Scientist: A phenylalanine sits on a helix of our target, amid small and nonpolar side chains with charged ones around them. The target is a tetratricopeptide repeat protein from Cryobacterium, and the binder is a nanobody.

Target sequence: MHEWTRLAAYARQHRGKVYFDQGNFDGALADFTAAVFLREKDGADADELDSSLLAVAVVESHIAARGLPA

Starting nanobody: EVQLVESGGGLVQPGGSLRLSCAASGFSFSAYFMSWVRQAPGKGLEWVATISDDSDLIDYVDSVKGRFTISRDNAKKSLYLQMNSLRAEDTAVYYCAKFGYGRTARRLDYRGQGTLVTVSS

Co-folded model of the target and the binder:
Amino acid sequence: MHEWTRLAAYARQHRGKVYFDQGNFDGALADFTAAVFLREKDGADADELDSSLLAVAVVESHIAARGLPA
Amino acid sequence: EVQLVESGGGLVQPGGSLRLSCAASGFSFSAYFMSWVRQAPGKGLEWVATISDDSDLIDYVDSVKGRFTISRDNAKKSLYLQMNSLRAEDTAVYYCAKFGYGRTARRLDYRGQGTLVTVSS
């Protein structure tokens, strides 16, 4: 487990939550995706990875609700 | 709708270079990680490289590290792959893909026709 990778994932997860609370769903999606990406590489425990995966799914549902063409 | 249009492929000798481009439309390009994938003749799809939304996180399949450079320009909604020191094993159709995560695994959403790279003497 690489310590810098774990810290970077944590930072991205938390910034993503800030963006989400601000309604910046594009920024949140990018940050939550980064958290998943880093946690996969780091071999993070299942709870941390699942938390980031859930965050991606939730923010994607908000993006879809904006009425973007499908 | 999501559209991805690849270009820049061609015939090149071993040791040569090519630069691939992908023009994206129909989605918020800057919100997504992007990937290049490739499919050699008669083979399955192989992931090549991924780049984050802000270009800070980049990863490559081992066989191309040091030879290929992925980049993006969010203002132009474009993704690039600089391929140097090309080898015969790099011969494939290259596709641009929107990167994401599904329920259990990475999701690569590739929709373009791809661009053919042939490395041959």

How do they meet?

Colleague: The structures and every change in binding are computed, with no measurement to confirm them. That phenylalanine, target Phe37, lies against the binder's Phe33, Leu57 and Phe99. In CDR1, Ser28 and Ala31 meet target Asp26, while in CDR2, Asp53 and Asp54 pair with target Arg12. From CDR3, Tyr101 and Arg106 reach target Glu40, and Arg107 pairs with target Glu60.

Scientist: What does the binder substitution Tyr101Trp do?

Colleague: Predicted affinity falls sharply. The tyrosine rests against target Thr33, Val36, Glu40 and Leu53 and hydrogen-bonds to Glu40, whereas the tryptophan variant has no reliable pose. The larger ring, lacking a hydroxyl, may be unable to reproduce that fit.

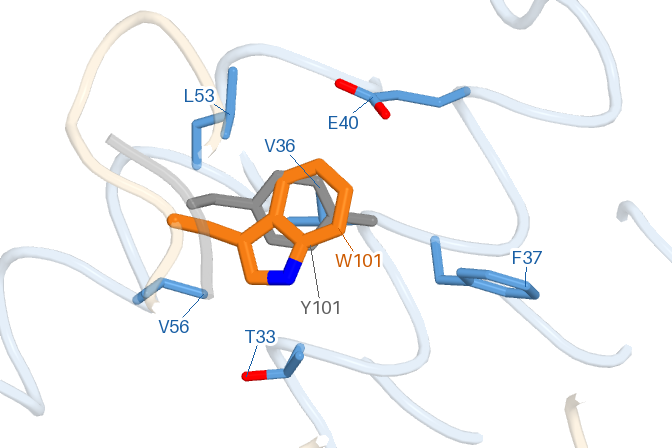
Tyr101Trp, with the old side chain gray, the new one orange and target residues blue, including Thr33, Val36, Glu40 and Leu53. The close-ups each come from a single predicted structure, whose polar contacts are dashed; a bond that most other predictions lack is treated as absent in the text.

Scientist: What about Phe99Tyr/Arg103Leu/Arg106Lys, all in CDR3?

Colleague: That is predicted to be deleterious. Phe99 lies against target Thr33 and Phe37, but tyrosine only grazes Thr33. Lys106 loses the arginine's salt bridge to target Glu40, and position 103 brushes target Leu53 either way. Binder Asp59 gains contact with target Phe37, yet the bridges to target Arg12 and Tyr101's hydrogen bond disappear. No single substitution can be blamed.

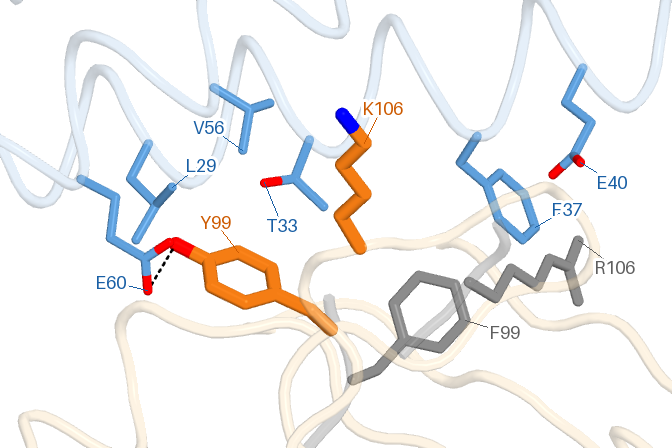
Phe99Tyr/Arg106Lys with target residues including Thr33, Phe37 and Glu40.

Scientist: And Phe99Leu/Tyr101Asp/Arg107Tyr?

Colleague: The modelled interaction gets much weaker, with no dependable pose. The variant removes the rings covering target Thr33 and the charge that pairs with target Glu60. Asp101 might also repel target Glu40, though these effects cannot be separated.

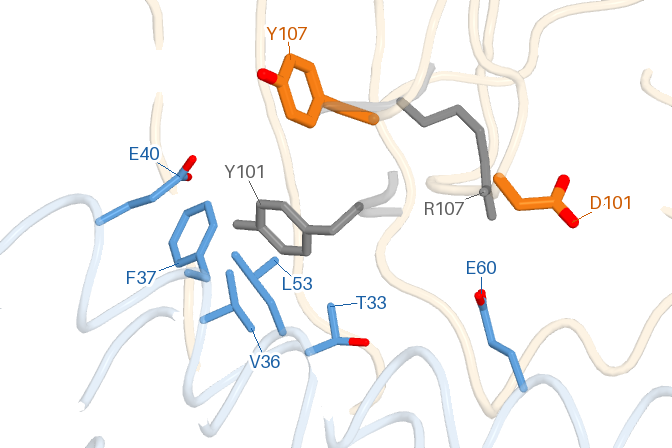
Tyr101Asp/Arg107Tyr laid onto the earlier pose, near target Thr33, Glu40 and Glu60.

Scientist: How does Gly102Tyr fare?

Colleague: It is predicted to be beneficial, making this the best design so far. The CDR3 glycine only skims target Leu53, and the tyrosine has no lasting target contact, so the contacts don't explain the gain. Tyr102 is carried forward.

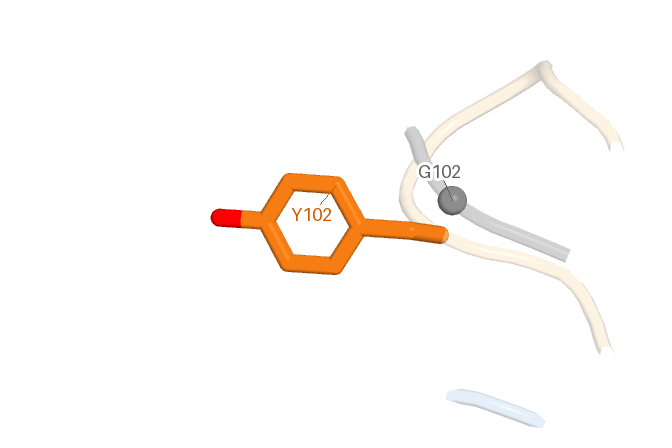
Gly102Tyr, with no target residue close enough to be drawn.

Scientist: On that background, what comes of Ser28Thr/Phe99Arg/Arg103Ala?

Colleague: It is predicted to destabilize the complex greatly. Thr28 touches target Asp26 without serine's hydrogen bond, and Arg99 trades packing against target Thr33 and Phe37 for a salt bridge to Glu60. The pose shifts: binder Tyr102 and the backbones of Ala103 and Thr104 engage target Glu40, and binder Asp59 meets Phe37. These gains apparently cannot offset the losses, which include the bridges to target Arg12 and Tyr101's contact with Thr33.

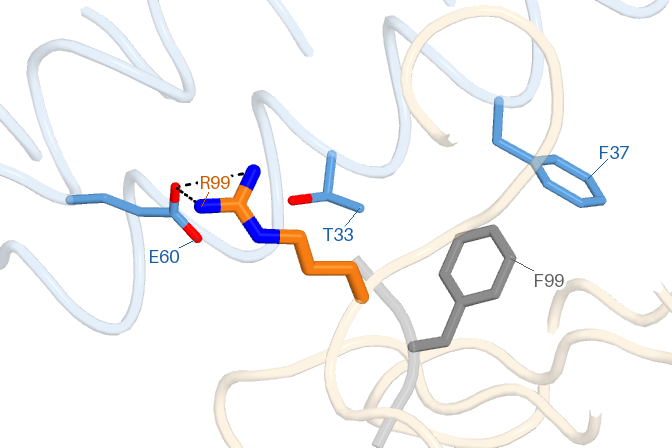
Phe99Arg with target Thr33, Phe37 and Glu60.

Scientist: What happens with Tyr32Phe/Asp53Trp/Phe99Gln?

Colleague: Predicted affinity drops steeply. Beforehand, Tyr32 touches target Leu29, Asp53 pairs with target Arg12, and Phe99 covers target Thr33 and Phe37. Afterwards the binder cannot be placed with confidence. Losing a charge pair and an aromatic contact together is a plausible cause.

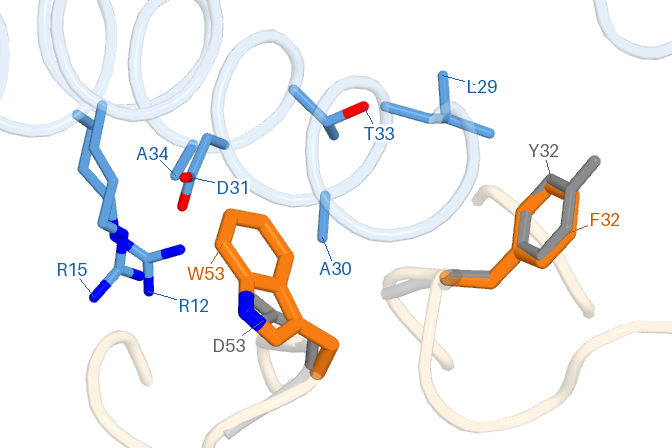
Tyr32Phe/Asp53Trp laid onto the earlier pose, near target Arg12, Leu29 and Ala30.

Scientist: And Ser30Ile/Leu57Phe/Tyr101Arg?

Colleague: That variant is predicted to be strongly deleterious, and its pose is uncertain. Ser30 hardly reaches target Ala30, but Leu57 sits against target Phe37 and Leu38. Arginine could in principle pair with target Glu40, yet may replace Tyr101's ring poorly. Its share of the loss is unknown.

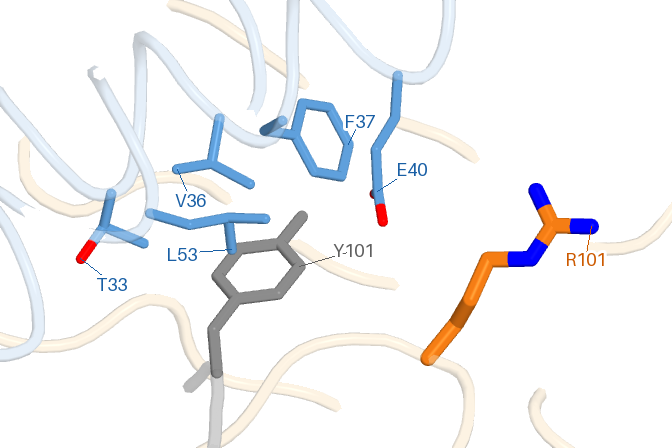
Tyr101Arg laid onto the earlier pose, near target Val36, Glu40 and Leu53.

Scientist: What does Asp53Phe do alone?

Colleague: The modelled interaction becomes far weaker. Phenylalanine still touches target Ala30 but cannot form aspartate's salt bridge to Arg12, and binder Phe99 loses contact with target Thr33. This suggests that charge matters more here than nonpolar bulk.

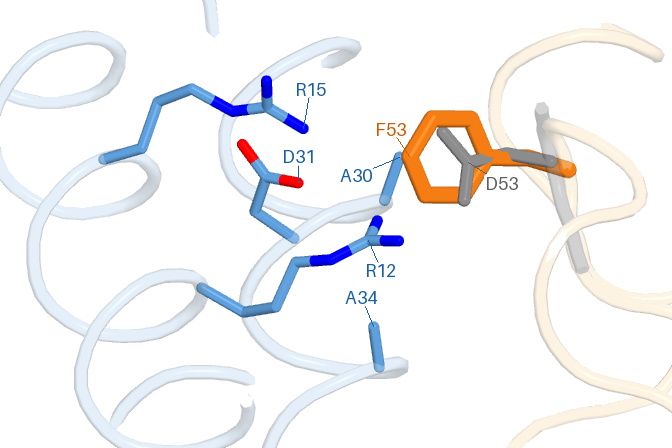
Asp53Phe with target residues including Arg12, Ala30 and Asp31.

Scientist: How about Tyr32Val/Ser52Asp/Asp56Trp?

Colleague: Predicted affinity falls a long way, and no clear pose emerges. Tyr32 had rested on target Leu29, while in CDR2 Ser52 only grazed target Arg12 and Asp56 had no regular partner. Shrinking the former or crowding CDR2 could be responsible.

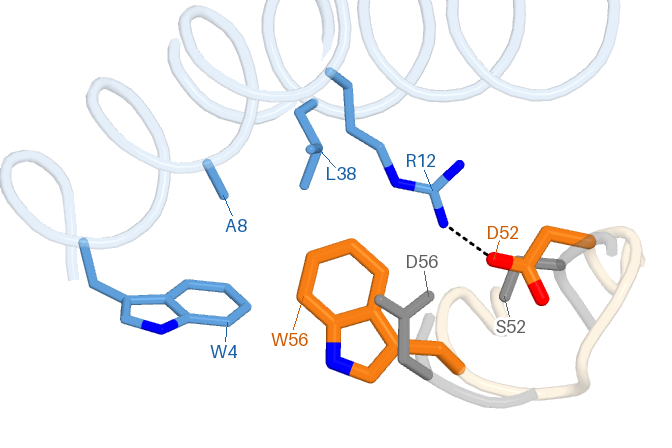
Ser52Asp/Asp56Trp with target Trp4, Ala8, Arg12 and Leu38.

Scientist: And Asp56Gln by itself?

Colleague: It is predicted to be neutral. Neither side chain keeps hold of the target, so this charge seems dispensable, unlike the one at binder position 53. The best design so far retains Asp56.

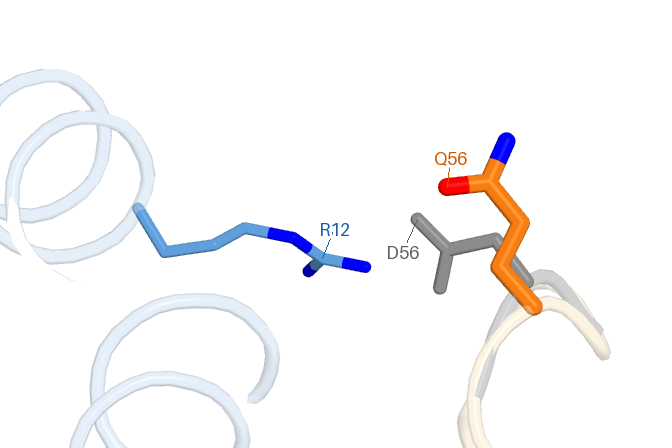
Asp56Gln with target Arg12.

Scientist: What about Asp59Glu, also in CDR2?

Colleague: Predicted affinity rises. Aspartate scarcely reaches target Phe37 and Lys41, whereas glutamate lies against the ring and forms a salt bridge with the lysine. Its extra methylene probably supplies the reach while preserving the charge. Glu59 joins Tyr102 in the best design so far.

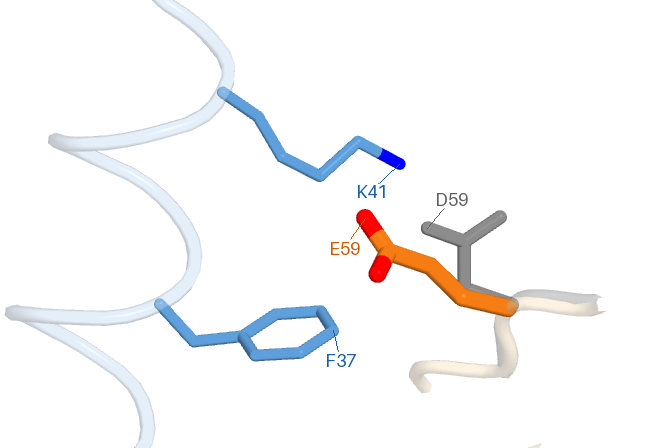
Asp59Glu with target Phe37 and Lys41.

Scientist: What does Phe33Tyr do in CDR1?

Colleague: It is predicted to destabilize the complex severely. Binder Phe33 nestles against target Thr33, Ala34 and Phe37, and with tyrosine there is no trustworthy pose. Only a hydroxyl is added, so I infer that this spot lacks room or a hydrogen-bonding partner for it.

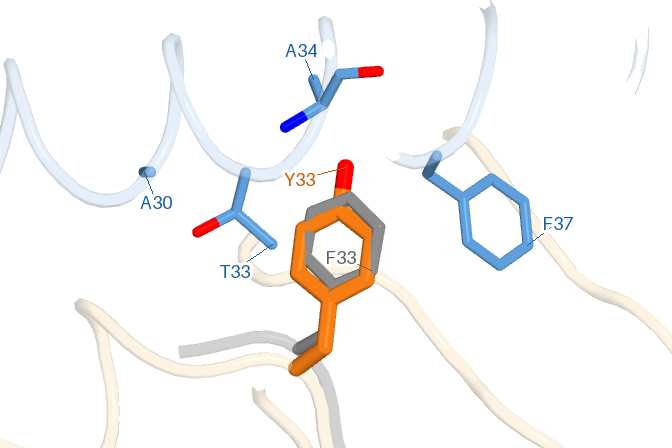
Phe33Tyr with target Ala30, Thr33, Ala34 and Phe37.

Scientist: And Phe33Met/Asp54Gly/Arg103Ser?

Colleague: The modelled interaction weakens greatly, leaving the pose unresolved. The binder gives up Phe33's ring, Asp54's charge beside target Arg12, and an arginine that only brushes target Leu53. The ring and the acid look the likelier causes, but neither is isolated.

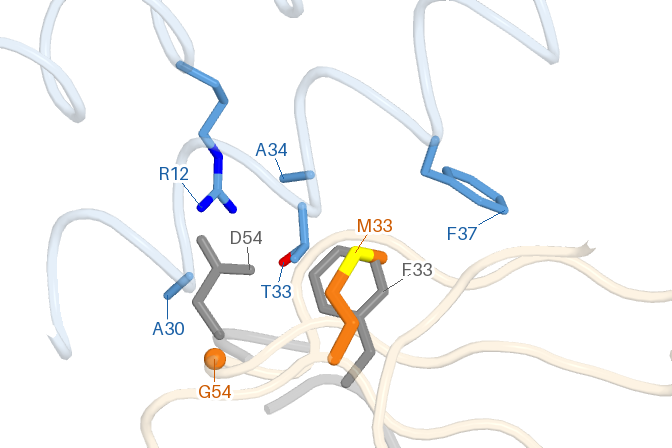
Phe33Met/Asp54Gly with target residues including Arg12, Ala34 and Phe37.

Scientist: How does Phe33Met/Asp53Gln/Arg103Trp compare with the best design so far?

Colleague: It is predicted to be highly deleterious, again without a settled pose. Glutamine would relieve Asp53's closeness to the like-charged target Asp31, but also forfeits the salt bridge to Arg12. Flexible methionine may be a poor stand-in for a flat ring, and the effect of Trp103 is unknown.

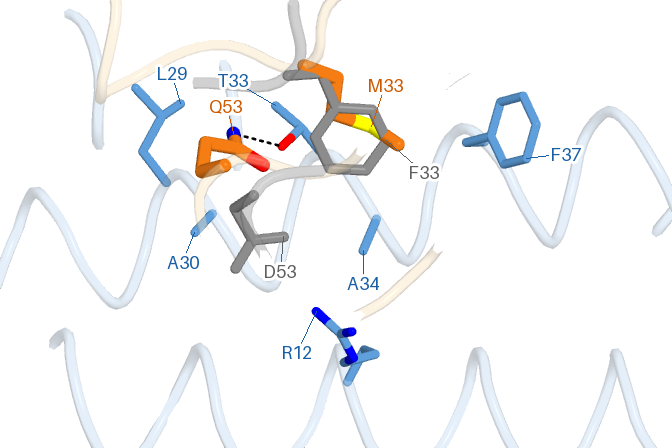
Phe33Met/Asp53Gln with target residues including Arg12, Ala30 and Phe37.

Scientist: What comes of Ser30Leu/Leu57Asp/Leu108Phe?

Colleague: It is predicted to stabilize the complex, and all three substitutions are carried forward. Their own contacts hardly change: Leu30 skims target Ala30, Asp57 lies against target Phe37 and Leu38 as leucine did, and position 108 still lacks a stable partner. Elsewhere, binder Ser28 gains packing with target Asp26, binder Thr50 meets target Phe37, and binder Ala31 forms a backbone-to-backbone hydrogen bond with target Ala30. Binder Asp53 also no longer sits close to target Asp31. A subtle reseating may explain the gain, which cannot be assigned to one substitution.

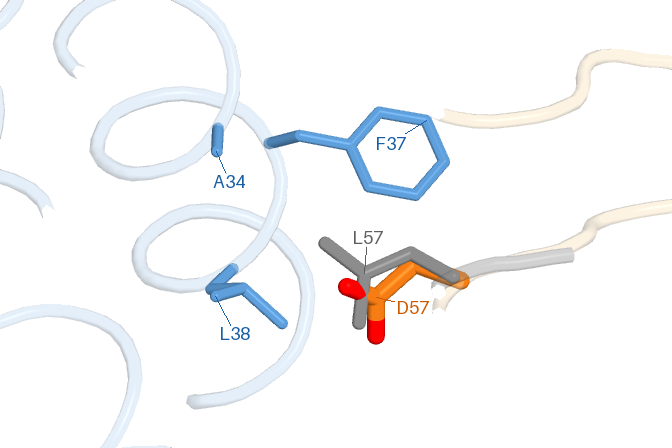
Leu57Asp with target Ala34, Phe37 and Leu38.

Scientist: From there, what does Phe99Arg do alone?

Colleague: Predicted affinity falls heavily. Packing against target Thr33 and Phe37 gives way to an uncertain pose. Variants containing tyrosine, leucine or glutamine here also lost ground, but this one isolates the position, suggesting that the patch suits a nonpolar ring better than a long, charged chain.

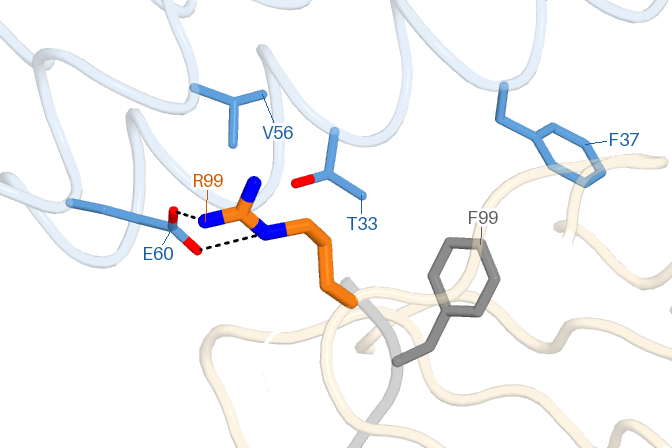
Phe99Arg with target Thr33, Phe37, Val56 and Glu60.

Scientist: And Arg106Tyr?

Colleague: The modelled interaction gets much weaker. Arg106 by now lies along target Phe37 as well as pairing with Glu40, and tyrosine sustains neither contact. Binder Ala31's backbone hydrogen bond and Tyr101's packing against Glu40 also go. Binder Glu59 regains its bridge to target Lys41, which had lapsed, but that apparently cannot compensate.

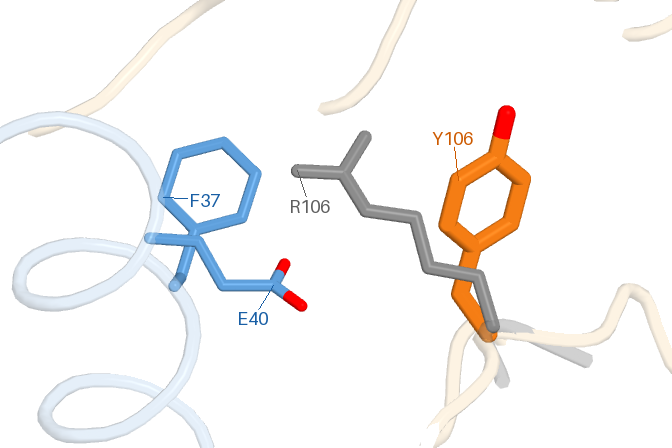
Arg106Tyr with target Phe37 and Glu40.

Scientist: Which design is best overall?

Colleague: The one carrying Ser30Leu/Leu57Asp/Asp59Glu/Gly102Tyr/Leu108Phe. Its predicted affinity is far above that of the start, and its interface is modelled with confidence.

Final nanobody: EVQLVESGGGLVQPGGSLRLSCAASGFSFLAYFMSWVRQAPGKGLEWVATISDDSDDIEYVDSVKGRFTISRDNAKKSLYLQMNSLRAEDTAVYYCAKFGYYRTARRFDYRGQGTLVTVSS

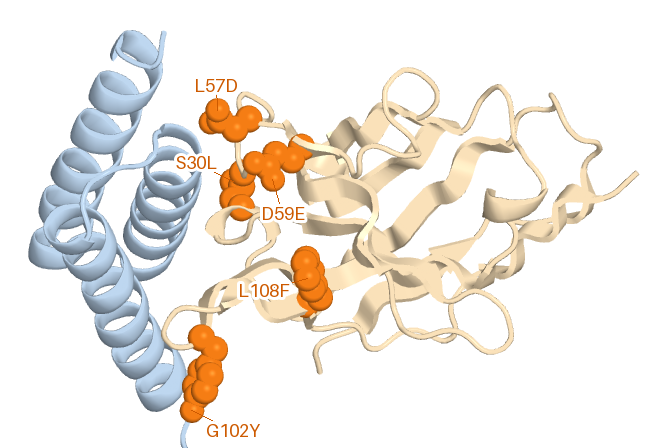
The final complex, with the target pale blue, the binder pale orange and side chains that differ from the start as orange spheres.

Scientist: So what does this target want from a binder?

Colleague: The predictions favor surrounding target Phe37, with phenylalanines at binder positions 33 and 99 and support from Thr50, Asp57 and Glu59. Glutamate is preferred to aspartate at 59, where its packing persists although its salt bridge comes and goes. Target Glu40 is best served by a hydrogen-bonding tyrosine at 101 and an arginine at 106. Target Arg12 pairs with aspartates at 53 and 54, with the clearer evidence for 53. Binder Ser28, Ala31 and Tyr32 cover target Asp26, Leu29 and Ala30.

The predictions disfavor a hydroxyl on the ring at binder position 33, phenylalanine at 53, arginine at 99, tryptophan at 101 and tyrosine at 106. They favor keeping the aromatic core and its flanking charge pairs intact while varying the positions around them.